Nanobody side chains against a thioredoxin-like protein

The target is a thioredoxin-like fold domain-containing protein from Ignavibacterium: MDLTLIVKDNCDACLRVEKALIKLADKRKEIILTVVNIKDLPQPKTQICPALFVNQELYSYGDFNEDKLIAYLQKQYDNGACKNAVYKSN

The starting binder is a 120-residue nanobody (VHH): QVQLQESGGGLVQPGGSLRLSCTASESIDYALLMGWYRQISGKERELVARIYLGTGSTDYSDSVKGRFTITRDNTKNTVYLQMNSLKRGDTAVYYCNALWYVKNRYEFIWGQGTQVTVSS

A model of the two together, with the target as the first chain:
């Protein structure tokens, strides 16, 4: 399961969420966490942060309920064999 | 709507090489991440290689480290995957993927995939 978190500098919610997700990924080895900071782009972009993606689909903005996320991830894990569409087109 | 077009797949012998290309229909300055996933028949898609377009940093899955190299050419809006020392276990559909800025937020965009077959 791939978790992707978009963050920015000077963002307390980003720090809280990142810390919580690192702890979760340490407990569950099937989780791959990727953190990307928007400061690294050459042009600033407007983006609500933090933004969390689960398996390349938007899950939440801002702080989130950890228990709800864990339940959602367990459901995705249990259903993983047949969940994949070849692609979600635009 | 931005689109990603993969090319360069095909049939190759074990030990051979291929280079995959992923060309975006718009400037890759709008992307945070670009990379390659693969789907082995009957399995979930898995990360192969990823480039962080802001920093130039790269990530590789353990199964491809030392054999595959991801690079980019911003002037062509293209990301490449050089695949060397190919093994039968590398047989899969390879998908380009990007975390792309669309309107006012980042979204994941996928290509259609290109088949790589490693067979003697």
């Amino acid at each position: 399961m791939d978790l992707t978190l978009i963050v920015k500098d000077n963002c307390d919610a980003c720090l809280r969420v990142e810390k919580a997700l690192i702890k979760l990924a340490d407990k569950r080895k099937e989780i791959i966490l990727t953190v990307v900071n928007i400061k690294d782009l050459p042009q600033p972009k407007t983006q609500i942060c933090p933004a969390l993606f689960v398996n390349q689909e938007l899950y939440s903005y801002g702080d989130f309920n950890e228990d709800k996320l864990i339940a959602y991830l367990q459901k995705q894990y249990d259903n993983g064999a047949c969940k994949n569409a070849v692609y979600k087109s635009n | 709507q931005v689109q990603l077009q993969e090319s360069g797949g095909g049939l190759v012998q074990p030990g051979g090489s291929l280079r995959l290309s992923c060309t975006a229909s718009e400037s890759i300055d709008y992307a945070l991440l670009m990379g390659w996933y693969r789907q082995i028949s009957g399995k979930e898609r898995e990360l192969v290689a990823r480039i962080y377009l802001g920093t130039g940093s790269t990530d590789y899955s353990d199964s491809v480290k030392g054999r595959f190299t991801i690079t980019r050419d911003n002037t062509k809006n293209t990301v490449y995957l050089q695949m060397n020392s190919l093994k039968r276990g590398d047989t899969a559909v390879y998908y380009c993927n990007a975390l792309w800025y669309v309107k006012n937020r980042y979204e994941f965009i996928w290509g259609q995939g290109t088949q790589v077959t490693v067979s003697s």

The site spans the target's strands, including Thr4, Ile6, Thr34, Val36 and Phe53, and a loop from Leu41 to Gln47. The binder meets it with three loops, CDR1, CDR2 and CDR3, and part of its framework. Numbering is sequential along each chain and follows no antibody scheme.

Every structure and binding effect here is a computer prediction, not a measurement. Each variant makes one swap in the working design, the best binder so far.

What does p.Arg105Asp do in CDR3, where the arginine only grazes target Gln47, Leu58 and Tyr61? The variant is inferior by the score and is dropped. Aspartate hydrogen-bonds to Gln47 and Tyr61, but these bonds may not repay the cost of drawing a negative charge out of water.

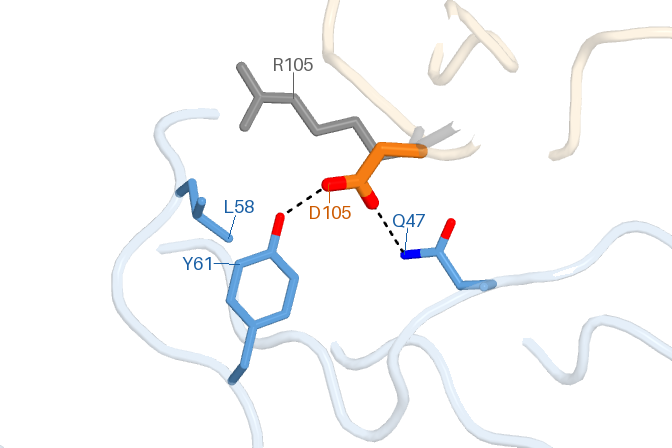
The p.Arg105Asp swap, with the old side chain gray, the new one orange, and target Gln47, Leu58 and Tyr61 blue. Only one of the repeated predictions is pictured each time, with dashes for its possible hydrogen bonds; the discussion ignores those that don't recur across predictions.

CDR3's Tyr101 lies against target Lys45 and Thr46 and hydrogen-bonds to the Thr46 backbone, so how does p.Tyr101Arg fare? It is far inferior by the score, and the tyrosine stays. The binder can no longer be placed reliably. Losing the ring and bringing a positive charge near Lys45 are both plausible causes.

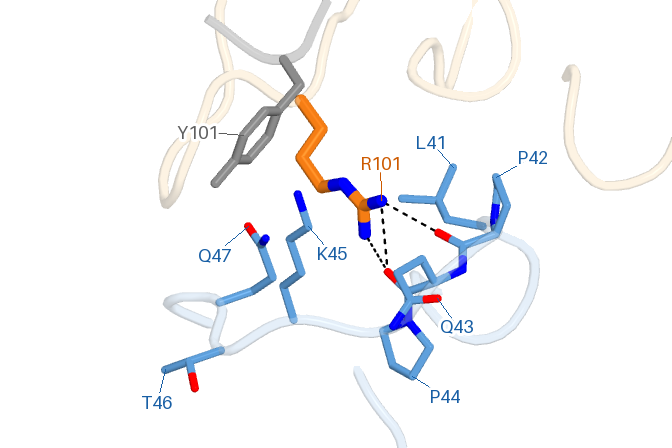
The p.Tyr101Arg swap beside target Leu41 through Gln47.

What follows from p.Leu32Phe in CDR1, where leucine nestles against target Ile6, Ile38 and Leu41? By the score, this variant is inferior, so it is set aside. Phenylalanine retains only the Leu41 contact, suggesting that a rigid ring fits this hydrophobic cluster less well than the smaller leucine.

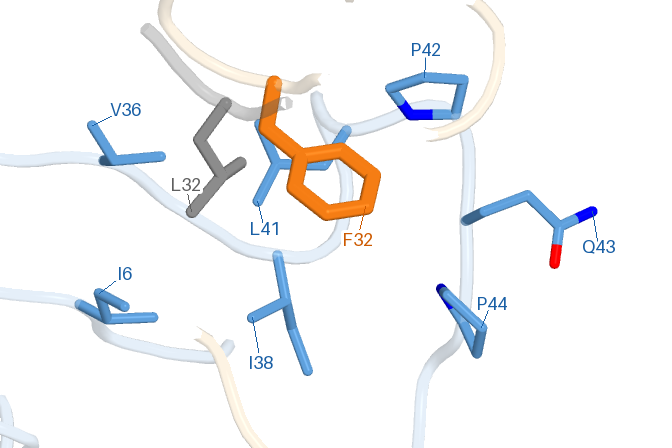
The p.Leu32Phe swap among target residues including Ile6, Ile38 and Leu41.

Tyr106 in CDR3 contacts target Ile6, Leu41 and Gln47, and its backbone hydrogen-bonds to Gln47. How does p.Tyr106Leu compare? It proves far inferior by the score and is discarded. No dependable pose emerges, perhaps because leucine lacks the reach and flat face needed to span the target's strand and loop.

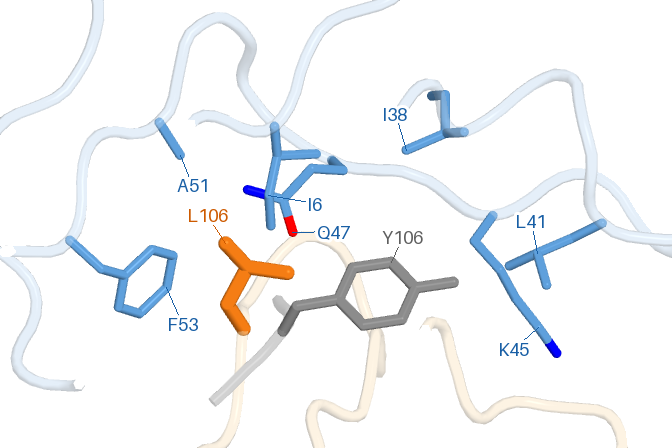
The p.Tyr106Leu variant laid onto the earlier design's pose, near target Ile6, Leu41 and Gln47.

What happens with p.Leu33Gly, which removes a CDR1 side chain that just brushes target Thr34? The result is inferior by the score, and leucine is retained. Glycine has no lasting target contact. Binder Tyr37 gains a hydrogen bond and binder Arg50 a salt bridge, both to target Asp2, while binder Leu32 loses target Ile38. Leu33 may help hold CDR1 in a shape that positions its neighbor.

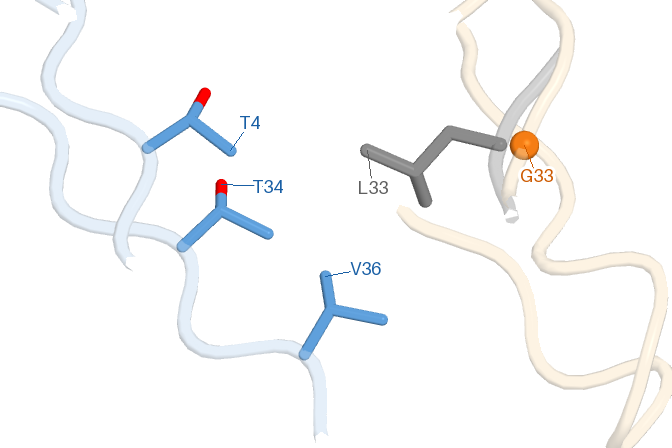
The p.Leu33Gly swap with target Thr4, Thr34 and Val36.

How does p.Arg105Gln fare, replacing the binder arginine that skims target Gln47, Leu58 and Tyr61? It is about level by the score, so the working design stands. Glutamine hydrogen-bonds to Tyr61 with no evident benefit. Since a neutral residue is tolerated, aspartate's trouble probably lies in adding negative charge more than in removing positive charge.

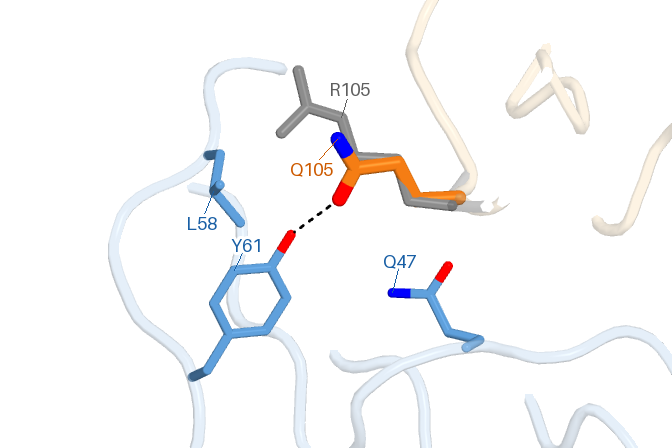
The p.Arg105Gln swap with target Gln47, Leu58 and Tyr61.

What comes of p.Tyr106Phe, which takes the hydroxyl off the binder ring lying against target Ile6, Leu41 and Gln47? The variant is superior by the score and becomes the working design. Phenylalanine keeps those contacts and the backbone hydrogen bond to Gln47, and adds target Ile38. Elsewhere, binder Asp29 and Leu33 settle against target Pro42 and Thr34 respectively, and binder Tyr37 hydrogen-bonds to target Asp2. Taken with the leucine result, this suggests that the patch favors an aromatic ring with no polar tip to bury.

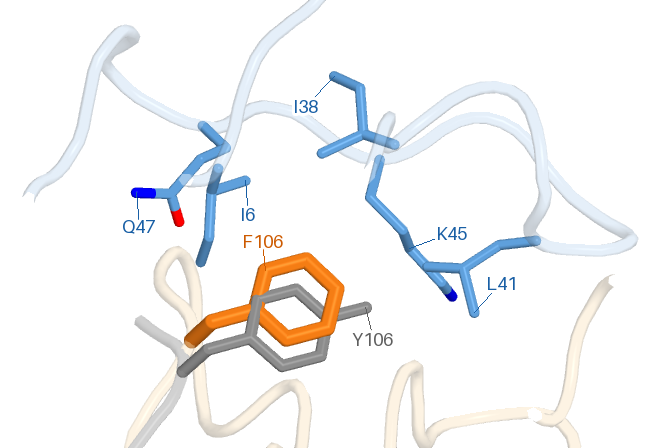
The p.Tyr106Phe swap with target Ile6, Ile38, Leu41 and Gln47.

Binder Arg105 now lightly touches target Gln47 and Tyr61, so what does p.Arg105Gly change? By the score, very little, and arginine stays. Glycine makes only glancing contact with target Thr46 and Gln47. The side chain here appears largely dispensable.

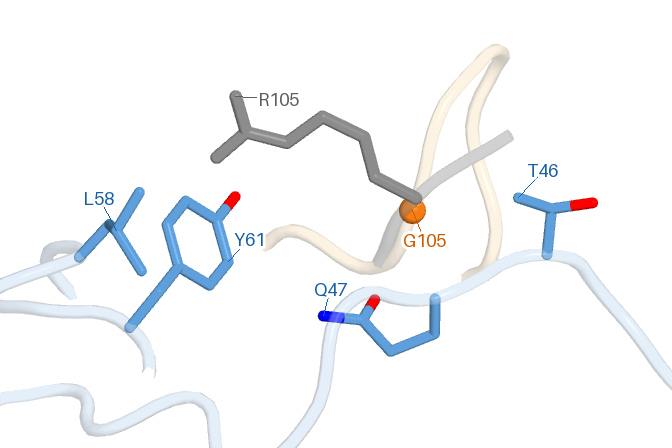
The p.Arg105Gly swap with target Thr46, Gln47, Leu58 and Tyr61.

What is the effect of p.Gly54Asp in CDR2, where glycine is just within reach of target Asp40? This variant is far inferior by the score and goes no further. It yields no trustworthy pose. The two aspartates may repel each other, or the binder's loop may need a backbone shape that only glycine adopts easily.

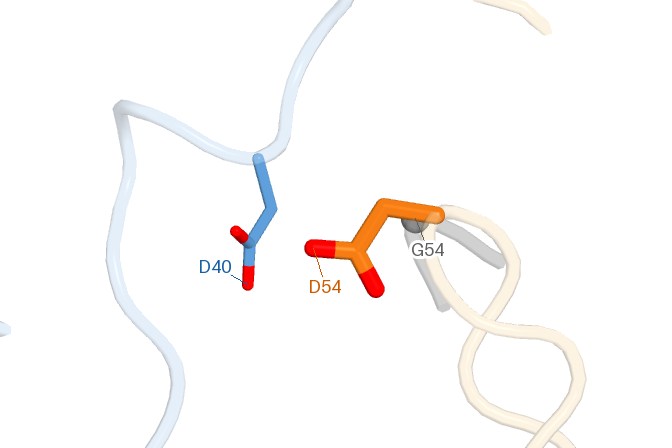
The p.Gly54Asp variant laid onto the earlier design's pose, beside target Asp40.

CDR2's Tyr52 rests on target Thr34 and Val36, so how does p.Tyr52Lys turn out? It is superior by the score, and Lys52 joins Phe106 in the working design. Lysine keeps the Val36 contact and hydrogen-bonds to the backbone of target Val35. Binder Leu32 and Leu47 gain packing against target Ile6 and Ile32 respectively, and binder Arg50 forms a salt bridge with target Asp2. A slimmer side chain may let the surrounding surfaces fit together more closely.

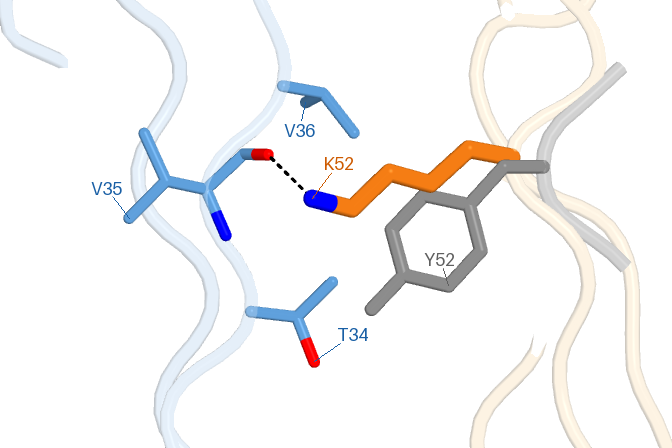
The p.Tyr52Lys swap with target Thr34, Val35 and Val36.

What does p.Asn97Arg bring to CDR3, where asparagine scarcely meets target Gln56? By the score it is far inferior, and asparagine is kept. Arginine forms a salt bridge with target Asp2 and a hydrogen bond with target Thr34, but the binder sits in a different pose. The long side chain probably cannot fit the earlier arrangement, and its new bonds seem a poor exchange for that fit.

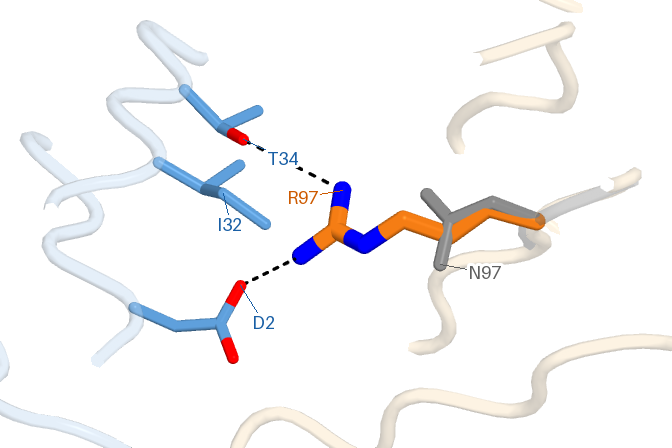
The p.Asn97Arg swap, with the old binder laid onto the new pose near target Asp2, Ile32 and Thr34.

How does p.Ala31Leu fare, enlarging a CDR1 residue that grazes target Leu41? It comes out inferior by the score and is dropped. Leucine still only grazes Leu41, while binder Leu99 loses its packing against target Phe53. The added bulk may shift the binder, though the contacts do not show how.

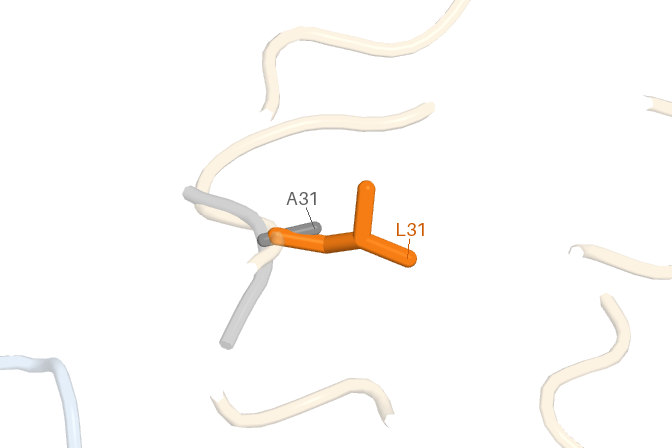
The p.Ala31Leu swap, with no target residue close enough to be drawn.

CDR3's Leu99 presses against target Ile6 and Phe53, so what happens with p.Leu99Asp? The variant is far inferior by the score, leaving the working design as it is. The binder's placement becomes uncertain. A likely reason is that aspartate would have to shed water against two hydrophobic side chains that offer its charge no partner.

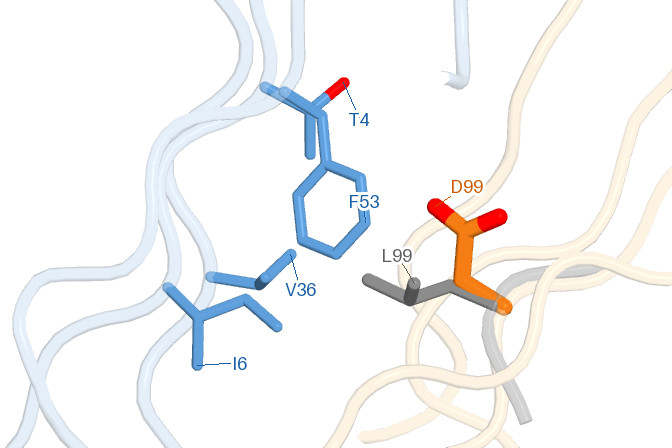
The p.Leu99Asp variant laid onto the earlier design's pose, near target Thr4, Ile6, Val36 and Phe53.

What follows when p.Tyr30Gly removes the CDR1 ring now lying along target Gln43 and Lys45? The two designs are comparable by the score, and tyrosine stays. Glycine makes no persistent contact, so the ring's packing against these flexible polar side chains seems to contribute little.

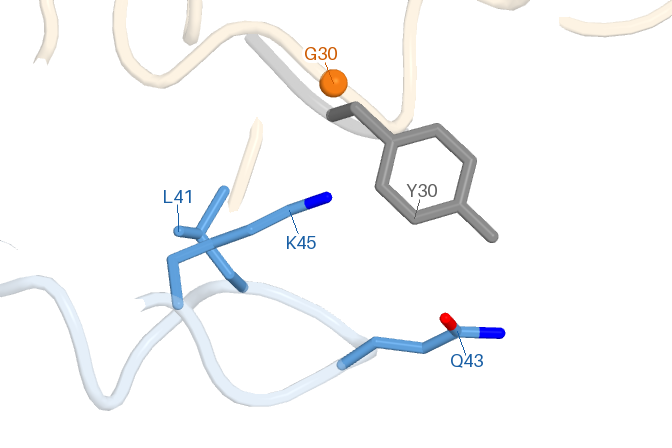
The p.Tyr30Gly swap with target Leu41, Gln43 and Lys45.

CDR2's Asp59 has no stable contact with the target, so what does p.Asp59Gly do? It roughly ties by the score and is not carried forward. Glycine also stays clear of the target, but binder Arg50 loses its salt bridge to target Asp2. That bridge apparently matters little.

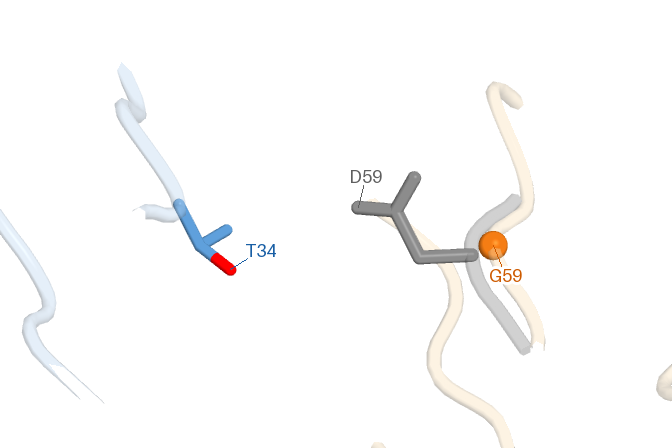
The p.Asp59Gly swap with target Thr34.

How does p.Tyr101Val compare, replacing the binder ring that leans on target Lys45 and Thr46 and hydrogen-bonds to the Thr46 backbone? It is inferior by the score and is set aside. Valine contacts target Leu41 and Gln47 instead. Binder Tyr30 gains target Pro42, and binder Phe106 gains target Ile38 and Ala51 but loses Leu41 and its backbone hydrogen bond to Gln47. Binder Leu99 also loses target Phe53. With arginine and valine both falling short, tyrosine seems to anchor CDR3 on the target's loop and keep its neighbors aligned.

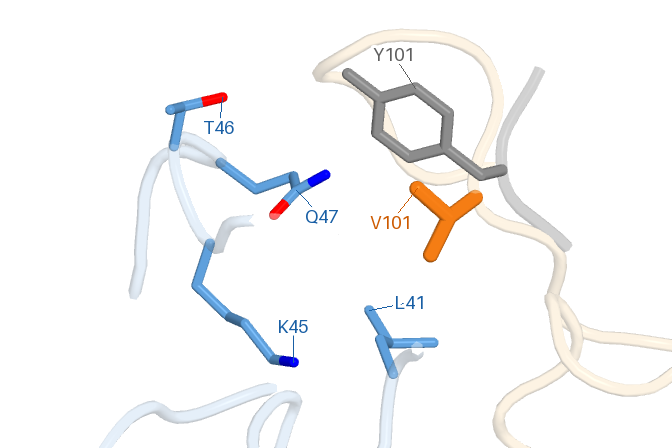
The p.Tyr101Val swap with target Leu41, Lys45, Thr46 and Gln47.

Binder Leu33 now sits against target Thr34, so what comes of p.Leu33Tyr? By the score, the variant is far inferior, and leucine remains. Tyrosine meets target Thr4 instead, and target Ile38 loses binder Leu32 while gaining binder Phe106. Glycine at this position breaks the same Leu32 contact, which suggests that either too little or too much bulk displaces CDR1.

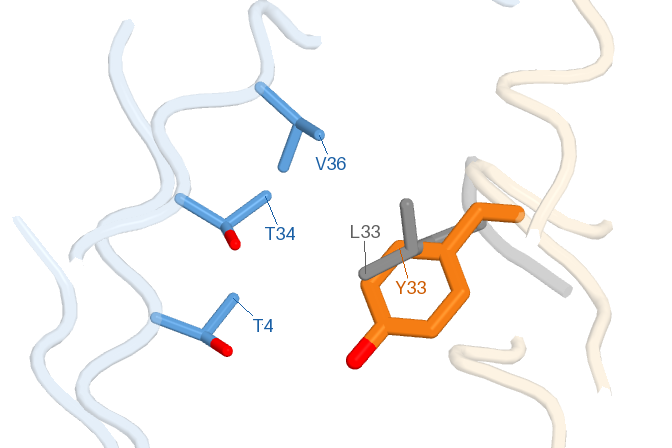
The p.Leu33Tyr swap with target Thr4, Thr34 and Val36.

What does p.Leu99Ile do, putting an isomer in place of the binder leucine that contacts target Ile6 and Phe53? It is far inferior by the score and is discarded. Isoleucine merely brushes target Thr4. Binder Leu32 loses target Ile38, and binder Phe106 loses its backbone hydrogen bond to target Gln47. Isoleucine branches closer to the backbone than leucine does, so this position probably depends on shape as well as hydrophobicity.

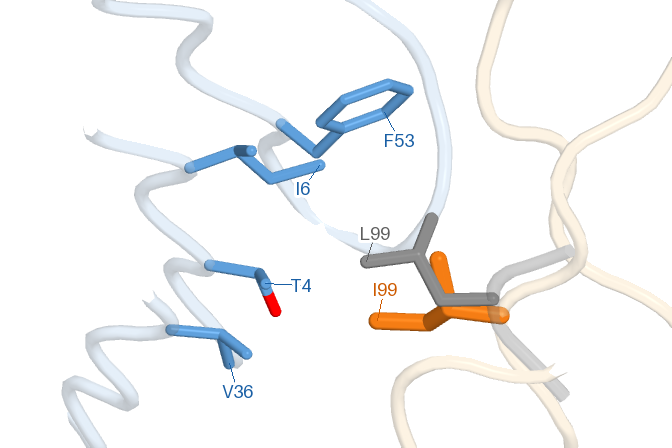
The p.Leu99Ile swap with target Thr4, Ile6, Val36 and Phe53.

Binder Lys52 touches target Val36 and hydrogen-bonds to the Val35 backbone, so how does p.Lys52Ile fare? It is about even by the score, and lysine is kept. Isoleucine lies against target Thr34 and Val36 without that hydrogen bond, and the salt bridge from binder Arg50 to target Asp2 disappears. Lysine's advantage over tyrosine may therefore owe more to removing the bulky ring than to either polar bond.

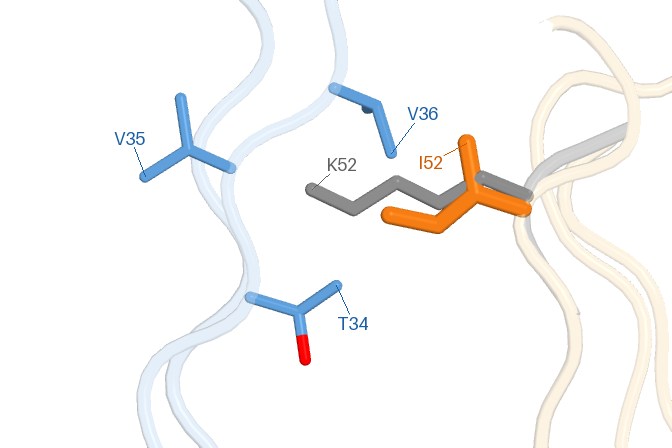
The p.Lys52Ile swap with target Thr34, Val35 and Val36.

The best design overall carries p.Tyr52Lys/p.Tyr106Phe. It is far superior to the start by the score, and its interface is predicted with confidence. Its sequence is: QVQLQESGGGLVQPGGSLRLSCTASESIDYALLMGWYRQISGKERELVARIKLGTGSTDYSDSVKGRFTITRDNTKNTVYLQMNSLKRGDTAVYYCNALWYVKNRFEFIWGQGTQVTVSS

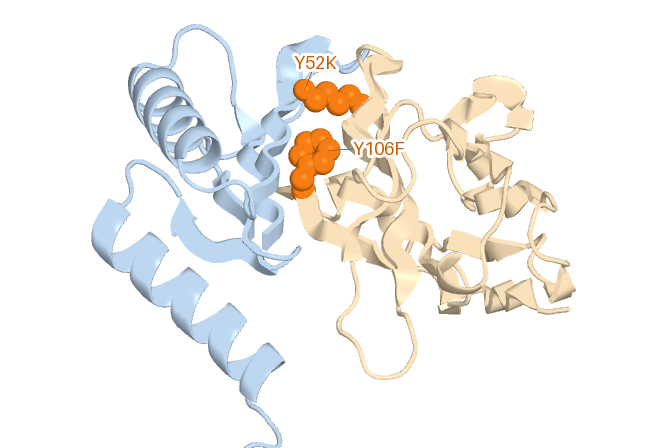
The final complex, with the target pale blue, the binder pale orange, and the side chains from p.Tyr52Lys/p.Tyr106Phe as orange spheres.

Against this target, the predictions favor a closely fitted hydrophobic center. Binder Leu32, Leu99 and Phe106 converge on target Ile6 and together cover Val36, Ile38, Leu41 and Phe53. Among the residues tried, leucine suits positions 32 and 99, and an aromatic ring without a hydroxyl suits 106. Around them, the predictions favor Tyr101 against target Lys45 and Thr46, a medium-sized Leu33 against target Thr34, and a nonaromatic lysine or isoleucine at 52 beside target Val36. Binder Tyr37, Phe108 and Trp110 gather around target Gln56, though no variant tests them.

Binder positions 30, 59 and 105 all accept glycine with little change in predicted binding. The swaps to avoid are aspartate at 54, 99 or 105, added bulk at 31, 32, 33 or 97, glycine at 33, isoleucine at 99, and loss of the ring at 101 or 106. In these predictions, preserving the fit of the hydrophobic center counts for more than adding a hydrogen bond or salt bridge at its edge.